Scientist: The target is a nuclear transport factor 2 family protein from Rhodobacterales, with this sequence: MTIKSTIFAAAVAAVALSQVAGATSRQEEAVHQAHERYLAAINANDTDAFLATVTDDIVFIAPNSPVMVGKTQVGPWVRGYFDAVETSWQKTSVEFVVSGDWAFERYTYQAVDTPRAGGAASVDTGNGINIYRVGQDGVWRVARDVWATDGGPVVTLEGGTCMGVAAPC

The starting nanobody is: QVQLVESGGGLVQPGGSLRLSCAASGFTLNSFYVNWYRQVPGQGLEWVTSISLRGKTYYADSVKGRFTVSRDNPKSTVSLQMNSLKPEDTGVYYCMALDVDRGITTHWGQGTQVTVSS

Predicted starting complex, target first:
Amino acid sequence: MTIKSTIFAAAVAAVALSQVAGATSRQEEAVHQAHERYLAAINANDTDAFLATVTDDIVFIAPNSPVMVGKTQVGPWVRGYFDAVETSWQKTSVEFVVSGDWAFERYTYQAVDTPRAGGAASVDTGNGINIYRVGQDGVWRVARDVWATDGGPVVTLEGGTCMGVAAPC
Amino acid sequence: QVQLVESGGGLVQPGGSLRLSCAASGFTLNSFYVNWYRQVPGQGLEWVTSISLRGKTYYADSVKGRFTVSRDNPKSTVSLQMNSLKPEDTGVYYCMALDVDRGITTHWGQGTQVTVSS
């Protein structure tokens, strides 16, 4: 082995490792941006914005509901939700993995729902998994969202729940 | 205690009509977003129509112009008028009330069979 061959091998390995690290960081940032767009669309209570953040074959597995497949099933469900309440979701990522064209996120959530017809807000907390897929257009979107409630929603006392949601409790 | 009951299903010839009804037991439907879904044989669950608590209606493309959803607040019922029925409309029809007073939950009926066949 010549000094040139050893230098080329080290340089190629270093460049390959650097490109892998840079690509992984760029993919992770892209998936984080997909998460932020999805959450922002939910918090805008905007069905069209929401549908732009999901894949065509989106699957919802919601509490006490049949599995919903595709935008034609998920869209009407989400529209009904946004028509009935003003919703505010907070999600905290607990686990996050990007692998190839797929990613998943395990999250905890709090949803505060205020009926548009009036009445007390309610709070639901729980856990879920988002699965993301990159499309041929290079855009990461939510492909699956599955969640489970901790113990079912709690009707708030004015300004929050006594179970540790919002400051007034 | 909370129960939705669908009724009005049956056997009808192509081009015929049926009127489905969804009634609540243990609560009223007046303040709920109500959906109709159908489970078609060999297929998954398909959304058919929705009616908001303020009366705005939405329809799947496959039923627009043929189906009409309405609510009768004095009777606490939601109805689905199905005209010009096709064999493809055959399935079990479910109503679902979206309960958002205490977070996202859904209340489903047991379903009513609609069969469109010669």

Every structure and every effect on binding here comes from computation rather than experiment.

The first trial is G to E at position 103 in CDR3, numbering sequentially along the chain. The glycine only grazes target P153. Would you expect this to help the binder engage?

Colleague: No, it should hinder engagement, and no reliable pose emerges. The loop may need glycine's flexibility, or the added charge may be unwelcome. The starting design remains the running best.

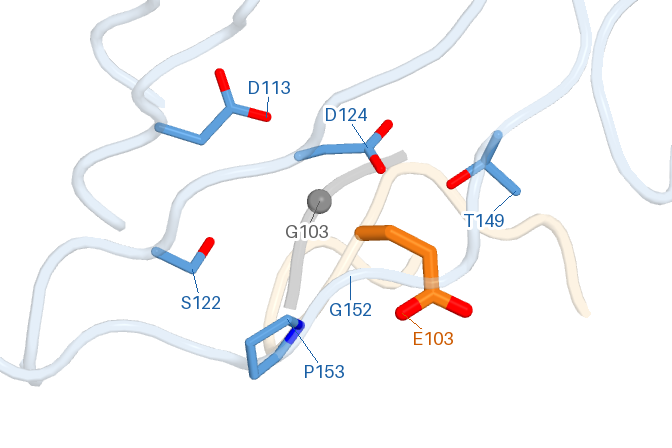
G to E at binder position 103 near target D124 and P153, with the old side chain gray, the new one orange and target residues blue. The close-ups each come from a single predicted structure, whose polar contacts are dashed; the text follows the consensus of the predictions, so the two can differ.

Scientist: The binder's T106, also in CDR3, lightly brushes target N64, S65 and W77. If we change T to H at position 106, do we lose predicted affinity?

Colleague: No, it is about the same. Histidine hydrogen-bonds to S65 and W77 and rests against W77, but binder L98, V100 and I104 lose packing with target Y81, A84 and W77, respectively. Gains and losses may cancel, and threonine stays.

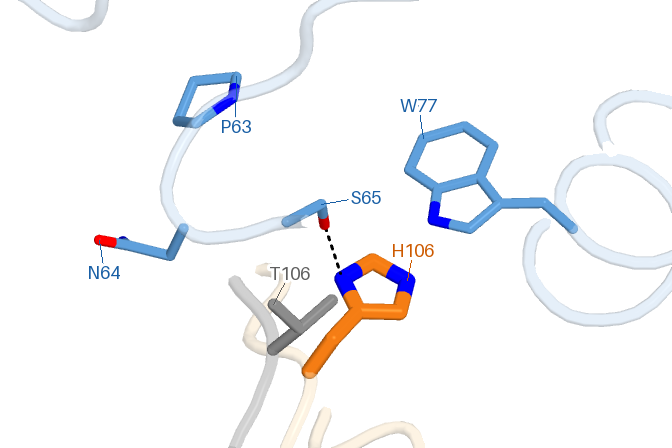
T to H at binder position 106, with target N64, S65 and W77.

Scientist: In the same loop, I104 lies against target W77 and Y81. Is I to N at position 104 predicted to be enhancing, neutral or detrimental for affinity?

Colleague: Detrimental, with no dependable placement of the binder. A short polar amide probably makes a poor replacement for hydrocarbon beside two aromatic rings. We keep isoleucine.

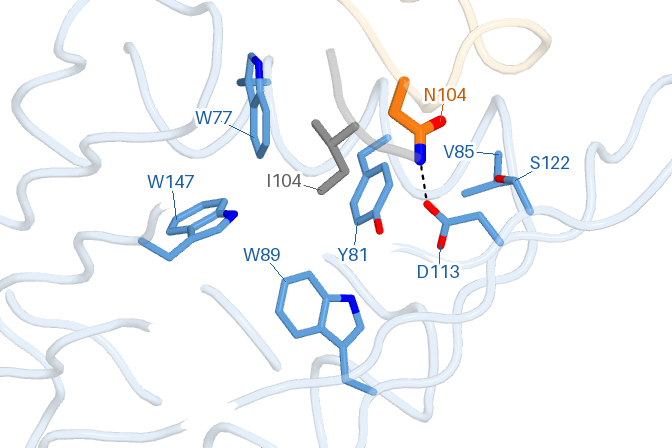
I to N at binder position 104, with target W77 and Y81.

Scientist: V100 in CDR3 touches target Y81, A84 and V85. With V to I at position 100, would the modelled complex be more or less stable?

Colleague: Less stable, and the pose becomes uncertain. Isoleucine is only one carbon larger, which suggests little spare room here. Valine stays.

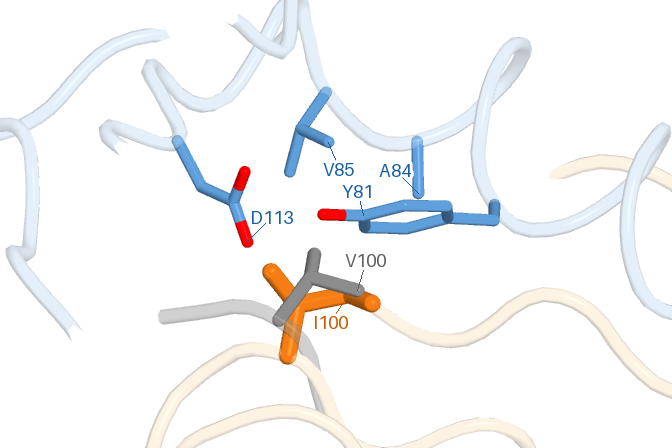
V to I at binder position 100, with target Y81, A84 and V85.

Scientist: Back to the isoleucine against target W77 and Y81. Would you expect I to R at position 104 to help engagement?

Colleague: No, predicted engagement seems unaffected. Arginine still packs against both rings, hydrogen-bonds to Y81, makes a backbone hydrogen bond with S65, and forms salt bridges with target D113 and D124. Its long stem may supply packing that asparagine cannot, while the cost of taking its charge out of water may offset the new bonds. The running best is unchanged.

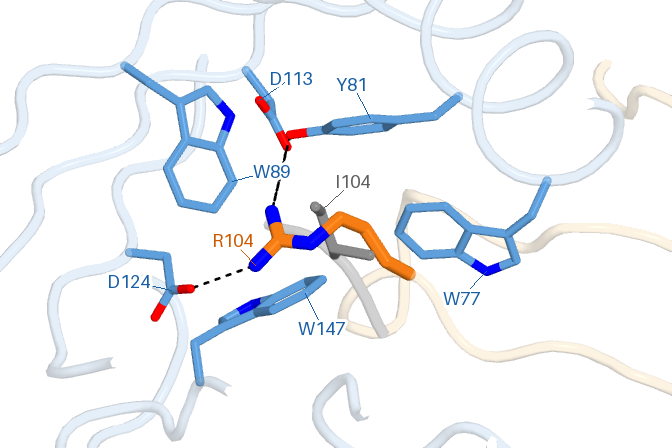
I to R at binder position 104, with target W77, Y81, D113 and D124.

Scientist: M96, at the base of CDR3, has no consistent contact with the target. If we change M to E at position 96, do we lose predicted affinity?

Colleague: Yes, it falls, and the binder has no convincing pose. Contacts don't explain this; perhaps methionine supports the loop in a way a charged residue cannot. It stays.

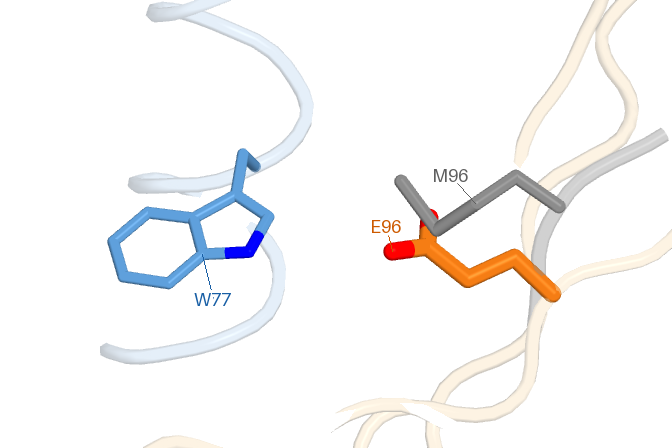
M to E at binder position 96, near target W77.

Scientist: Y58 in CDR2 leans on target R79 and hydrogen-bonds to D83. How would you classify the predicted effect of Y to D at position 58?

Colleague: Detrimental, leaving no trustworthy pose. Aspartate might seem a partner for R79, but it gives up the ring's reach and surface, and could be repelled by D83. We keep tyrosine.

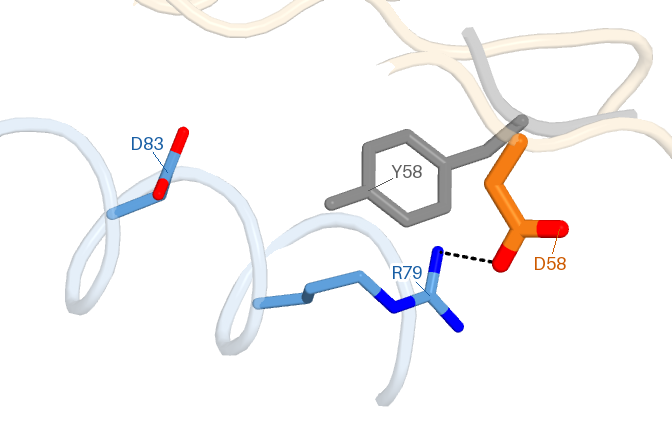
Y to D at binder position 58, with target R79 and D83.

Scientist: Return to the threonine that skims target N64, S65 and W77. Would T to Y at position 106 make the modelled complex more or less stable?

Colleague: More stable, so this becomes the running best. Tyrosine packs against W77 and the pose shifts. Binder L53 gains contact with target D83, and V100 with P115, while L98 loses G80, V100 loses A84 and I104 loses W77. A broad ring probably suits the tryptophan, though the repositioning may contribute too.

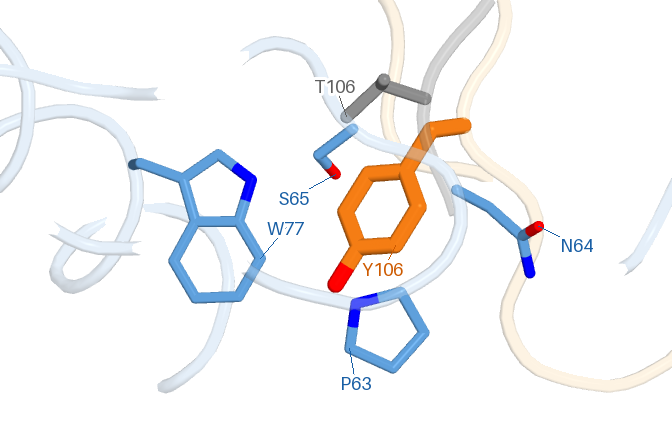
T to Y at binder position 106, with target N64, S65 and W77.

Scientist: Binder V100 now sits against target V85 and P115. Would you expect V to W at position 100 to help engagement?

Colleague: No, it should hinder engagement severely, and no reliable pose is found. As with isoleucine, the likely problem is too much bulk for the site. Valine stays.

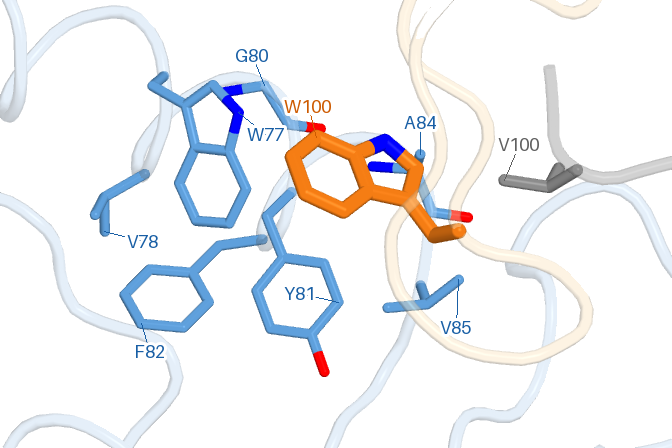
V to W at binder position 100, laid onto the earlier design's pose, with target Y81, A84 and V85.

Scientist: The binder's new Y106 rests on target W77. If we change Y to I at position 106, do we lose predicted affinity?

Colleague: Yes, it falls sharply, and the binder cannot be placed with confidence. Hydrophobicity alone seems insufficient: a branched side chain probably cannot match a flat ring against W77. We keep tyrosine.

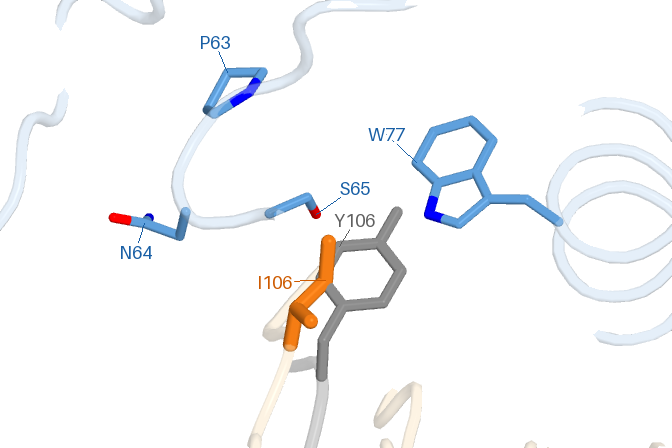
Y to I at binder position 106, with target N64, S65 and W77.

Scientist: L53 in CDR2 touches target D83. Is L to F at position 53 enhancing, neutral or detrimental for predicted affinity?

Colleague: Enhancing, and it joins the running best. Phenylalanine packs against R116 and A117 in a target loop instead. Binder Y58 regains its hydrogen bond to D83, while Y33 loses a contact with R79. The ring plausibly finds better company in arginine's long side chain and alanine's methyl than leucine has in aspartate.

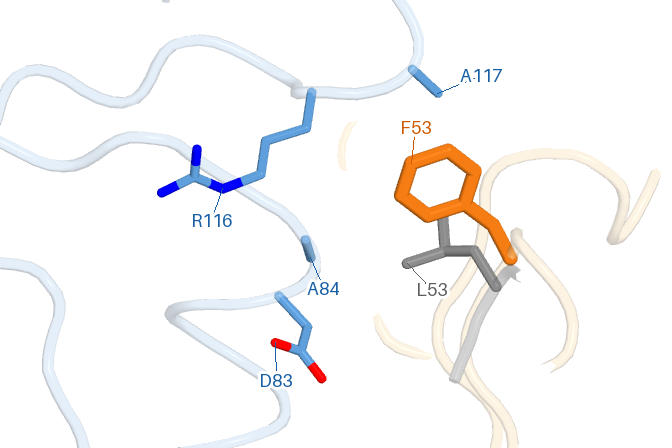
L to F at binder position 53, with target D83, R116 and A117.

Scientist: Y33 in CDR1 lies against target G80 and D83. Would Y to I at position 33 leave the modelled complex more or less stable?

Colleague: Much less stable, with no credible pose. Glycine leaves an open patch on the target's helix, which a flat ring can probably cover better than isoleucine can. Tyrosine stays.

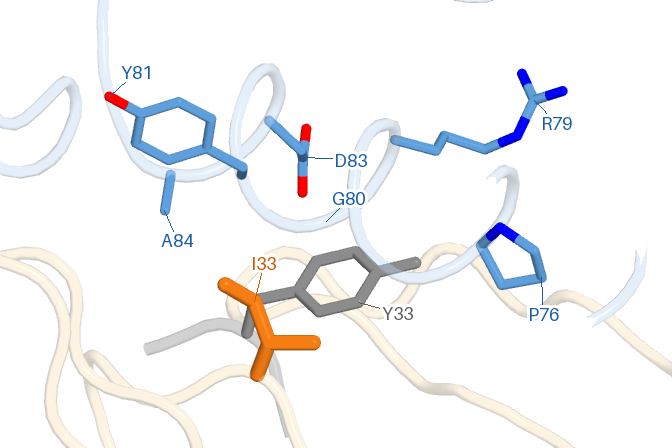
Y to I at binder position 33, with target G80 and D83.

Scientist: In the running best, Y106 touches target N64 as well as W77. Would you expect Y to H at position 106 to help engagement?

Colleague: No, it should hinder engagement. Histidine packs against W77 and hydrogen-bonds to it, but no longer packs against N64. The larger ring seems worth more than that bond, consistent with histidine only matching threonine earlier. We keep tyrosine.

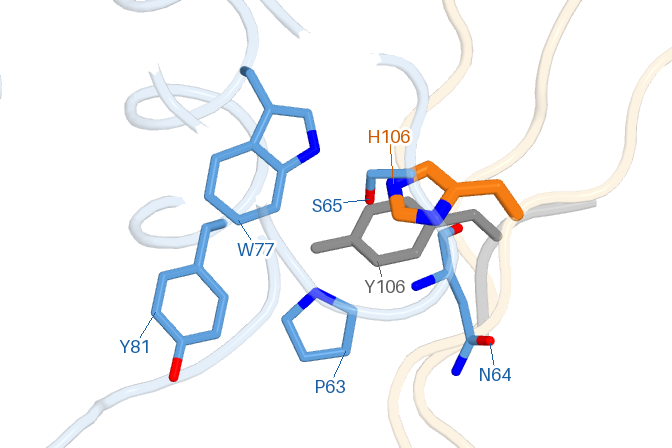
Y to H at binder position 106, with target N64 and W77.

Scientist: L98 in CDR3 now rests against target A84. If we change L to V at position 98, do we lose predicted affinity?

Colleague: Yes, a great deal. Valine hardly reaches A84, so the shorter side chain probably leaves a gap against the helix. Leucine stays.

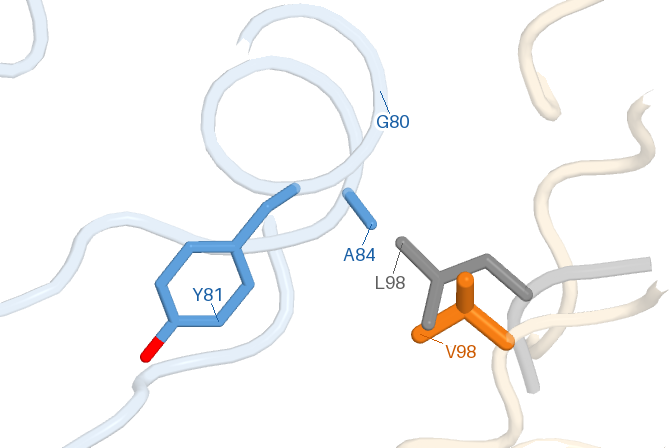
L to V at binder position 98, with target G80, Y81 and A84.

Scientist: Take that same leucine against target A84. How would you classify the predicted effect of L to Y at position 98?

Colleague: Strongly detrimental. Tyrosine packs against target W77, G80 and Y81 and hydrogen-bonds to the backbone of W77, but the pose shifts and binder Y58 loses its hydrogen bond to D83. The ring seems to fit only by displacing the binder, so we keep leucine.

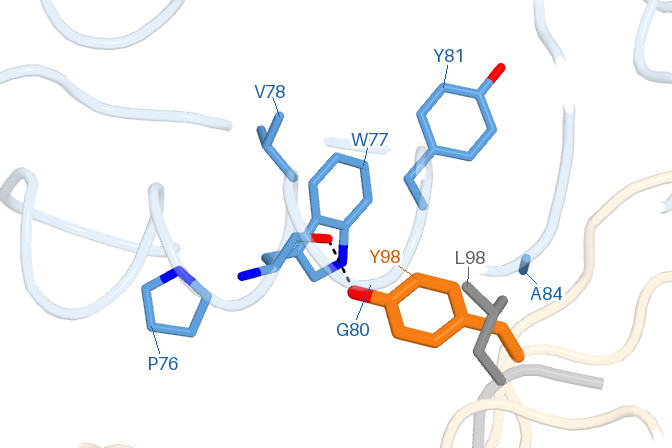
L to Y at binder position 98, with target W77, G80, Y81 and A84.

Scientist: Binder Y58 still packs against target R79 and bonds to D83. With Y to Q at position 58, would the modelled complex be more or less stable?

Colleague: Far less stable. Glutamine touches R79 and hydrogen-bonds to it, but the bond to D83 is gone. Together with the aspartate result, this suggests that the site needs tyrosine's combination of ring and hydroxyl. It stays.

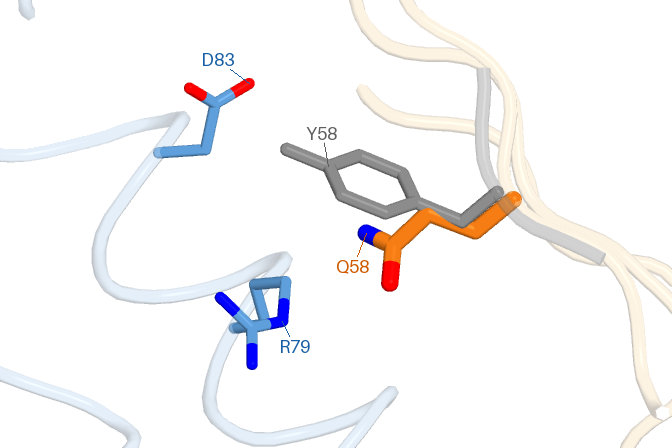
Y to Q at binder position 58, with target R79 and D83.

Scientist: Binder I104 now packs against target D113. Would you expect I to V at position 104 to help engagement?

Colleague: Yes, it should help, and it becomes the running best. Valine keeps D113 and adds packing against Y81, although binder V100 loses contact with V85. In this pose, a smaller side chain may settle closer to the ring while keeping the nonpolar surface that asparagine lacks.

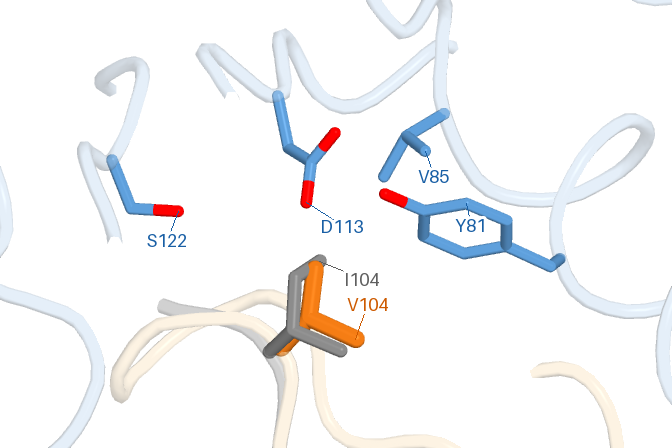
I to V at binder position 104, with target Y81 and D113.

Scientist: Which design is best overall?

Colleague: The one with three substitutions: T to Y at position 106, L to F at position 53, and I to V at position 104. It is predicted to bind far better than the starting design, and its modelled interface is confident.

Its sequence is: QVQLVESGGGLVQPGGSLRLSCAASGFTLNSFYVNWYRQVPGQGLEWVTSISFRGKTYYADSVKGRFTVSRDNPKSTVSLQMNSLKPEDTGVYYCMALDVDRGVTYHWGQGTQVTVSS

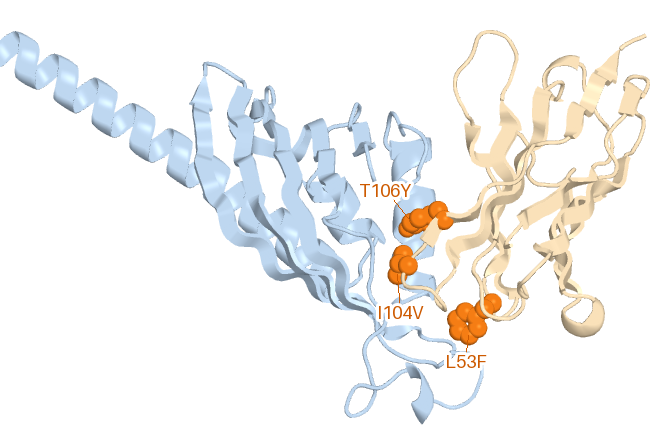
The whole final complex, with the target pale blue, the binder pale orange and the side chains that differ from the start as orange spheres.

Scientist: So what does this target want from a binder?

Colleague: The predictions favor aromatic rings along its helix and a nearby loop: binder Y106 against target W77, Y33 over G80 and D83, Y58 on R79 with a hydrogen bond to D83, and F53 against R116 and A117.

In CDR3 they also favor closely sized aliphatic side chains: binder L98 against target A84, V100 against P115, and V104 against Y81 and D113. The framework contributes too, with binder L45 and W108 on target P66, and W47 at Q73 and P76, though no trial varies these.

They argue against replacing those tyrosines with smaller residues, enlarging position 100, shortening or enlarging position 98, and putting asparagine at 104 or glutamate at 96 or 103. Added hydrogen bonds and salt bridges bring no net predicted gain on their own here; a close fit appears to matter more.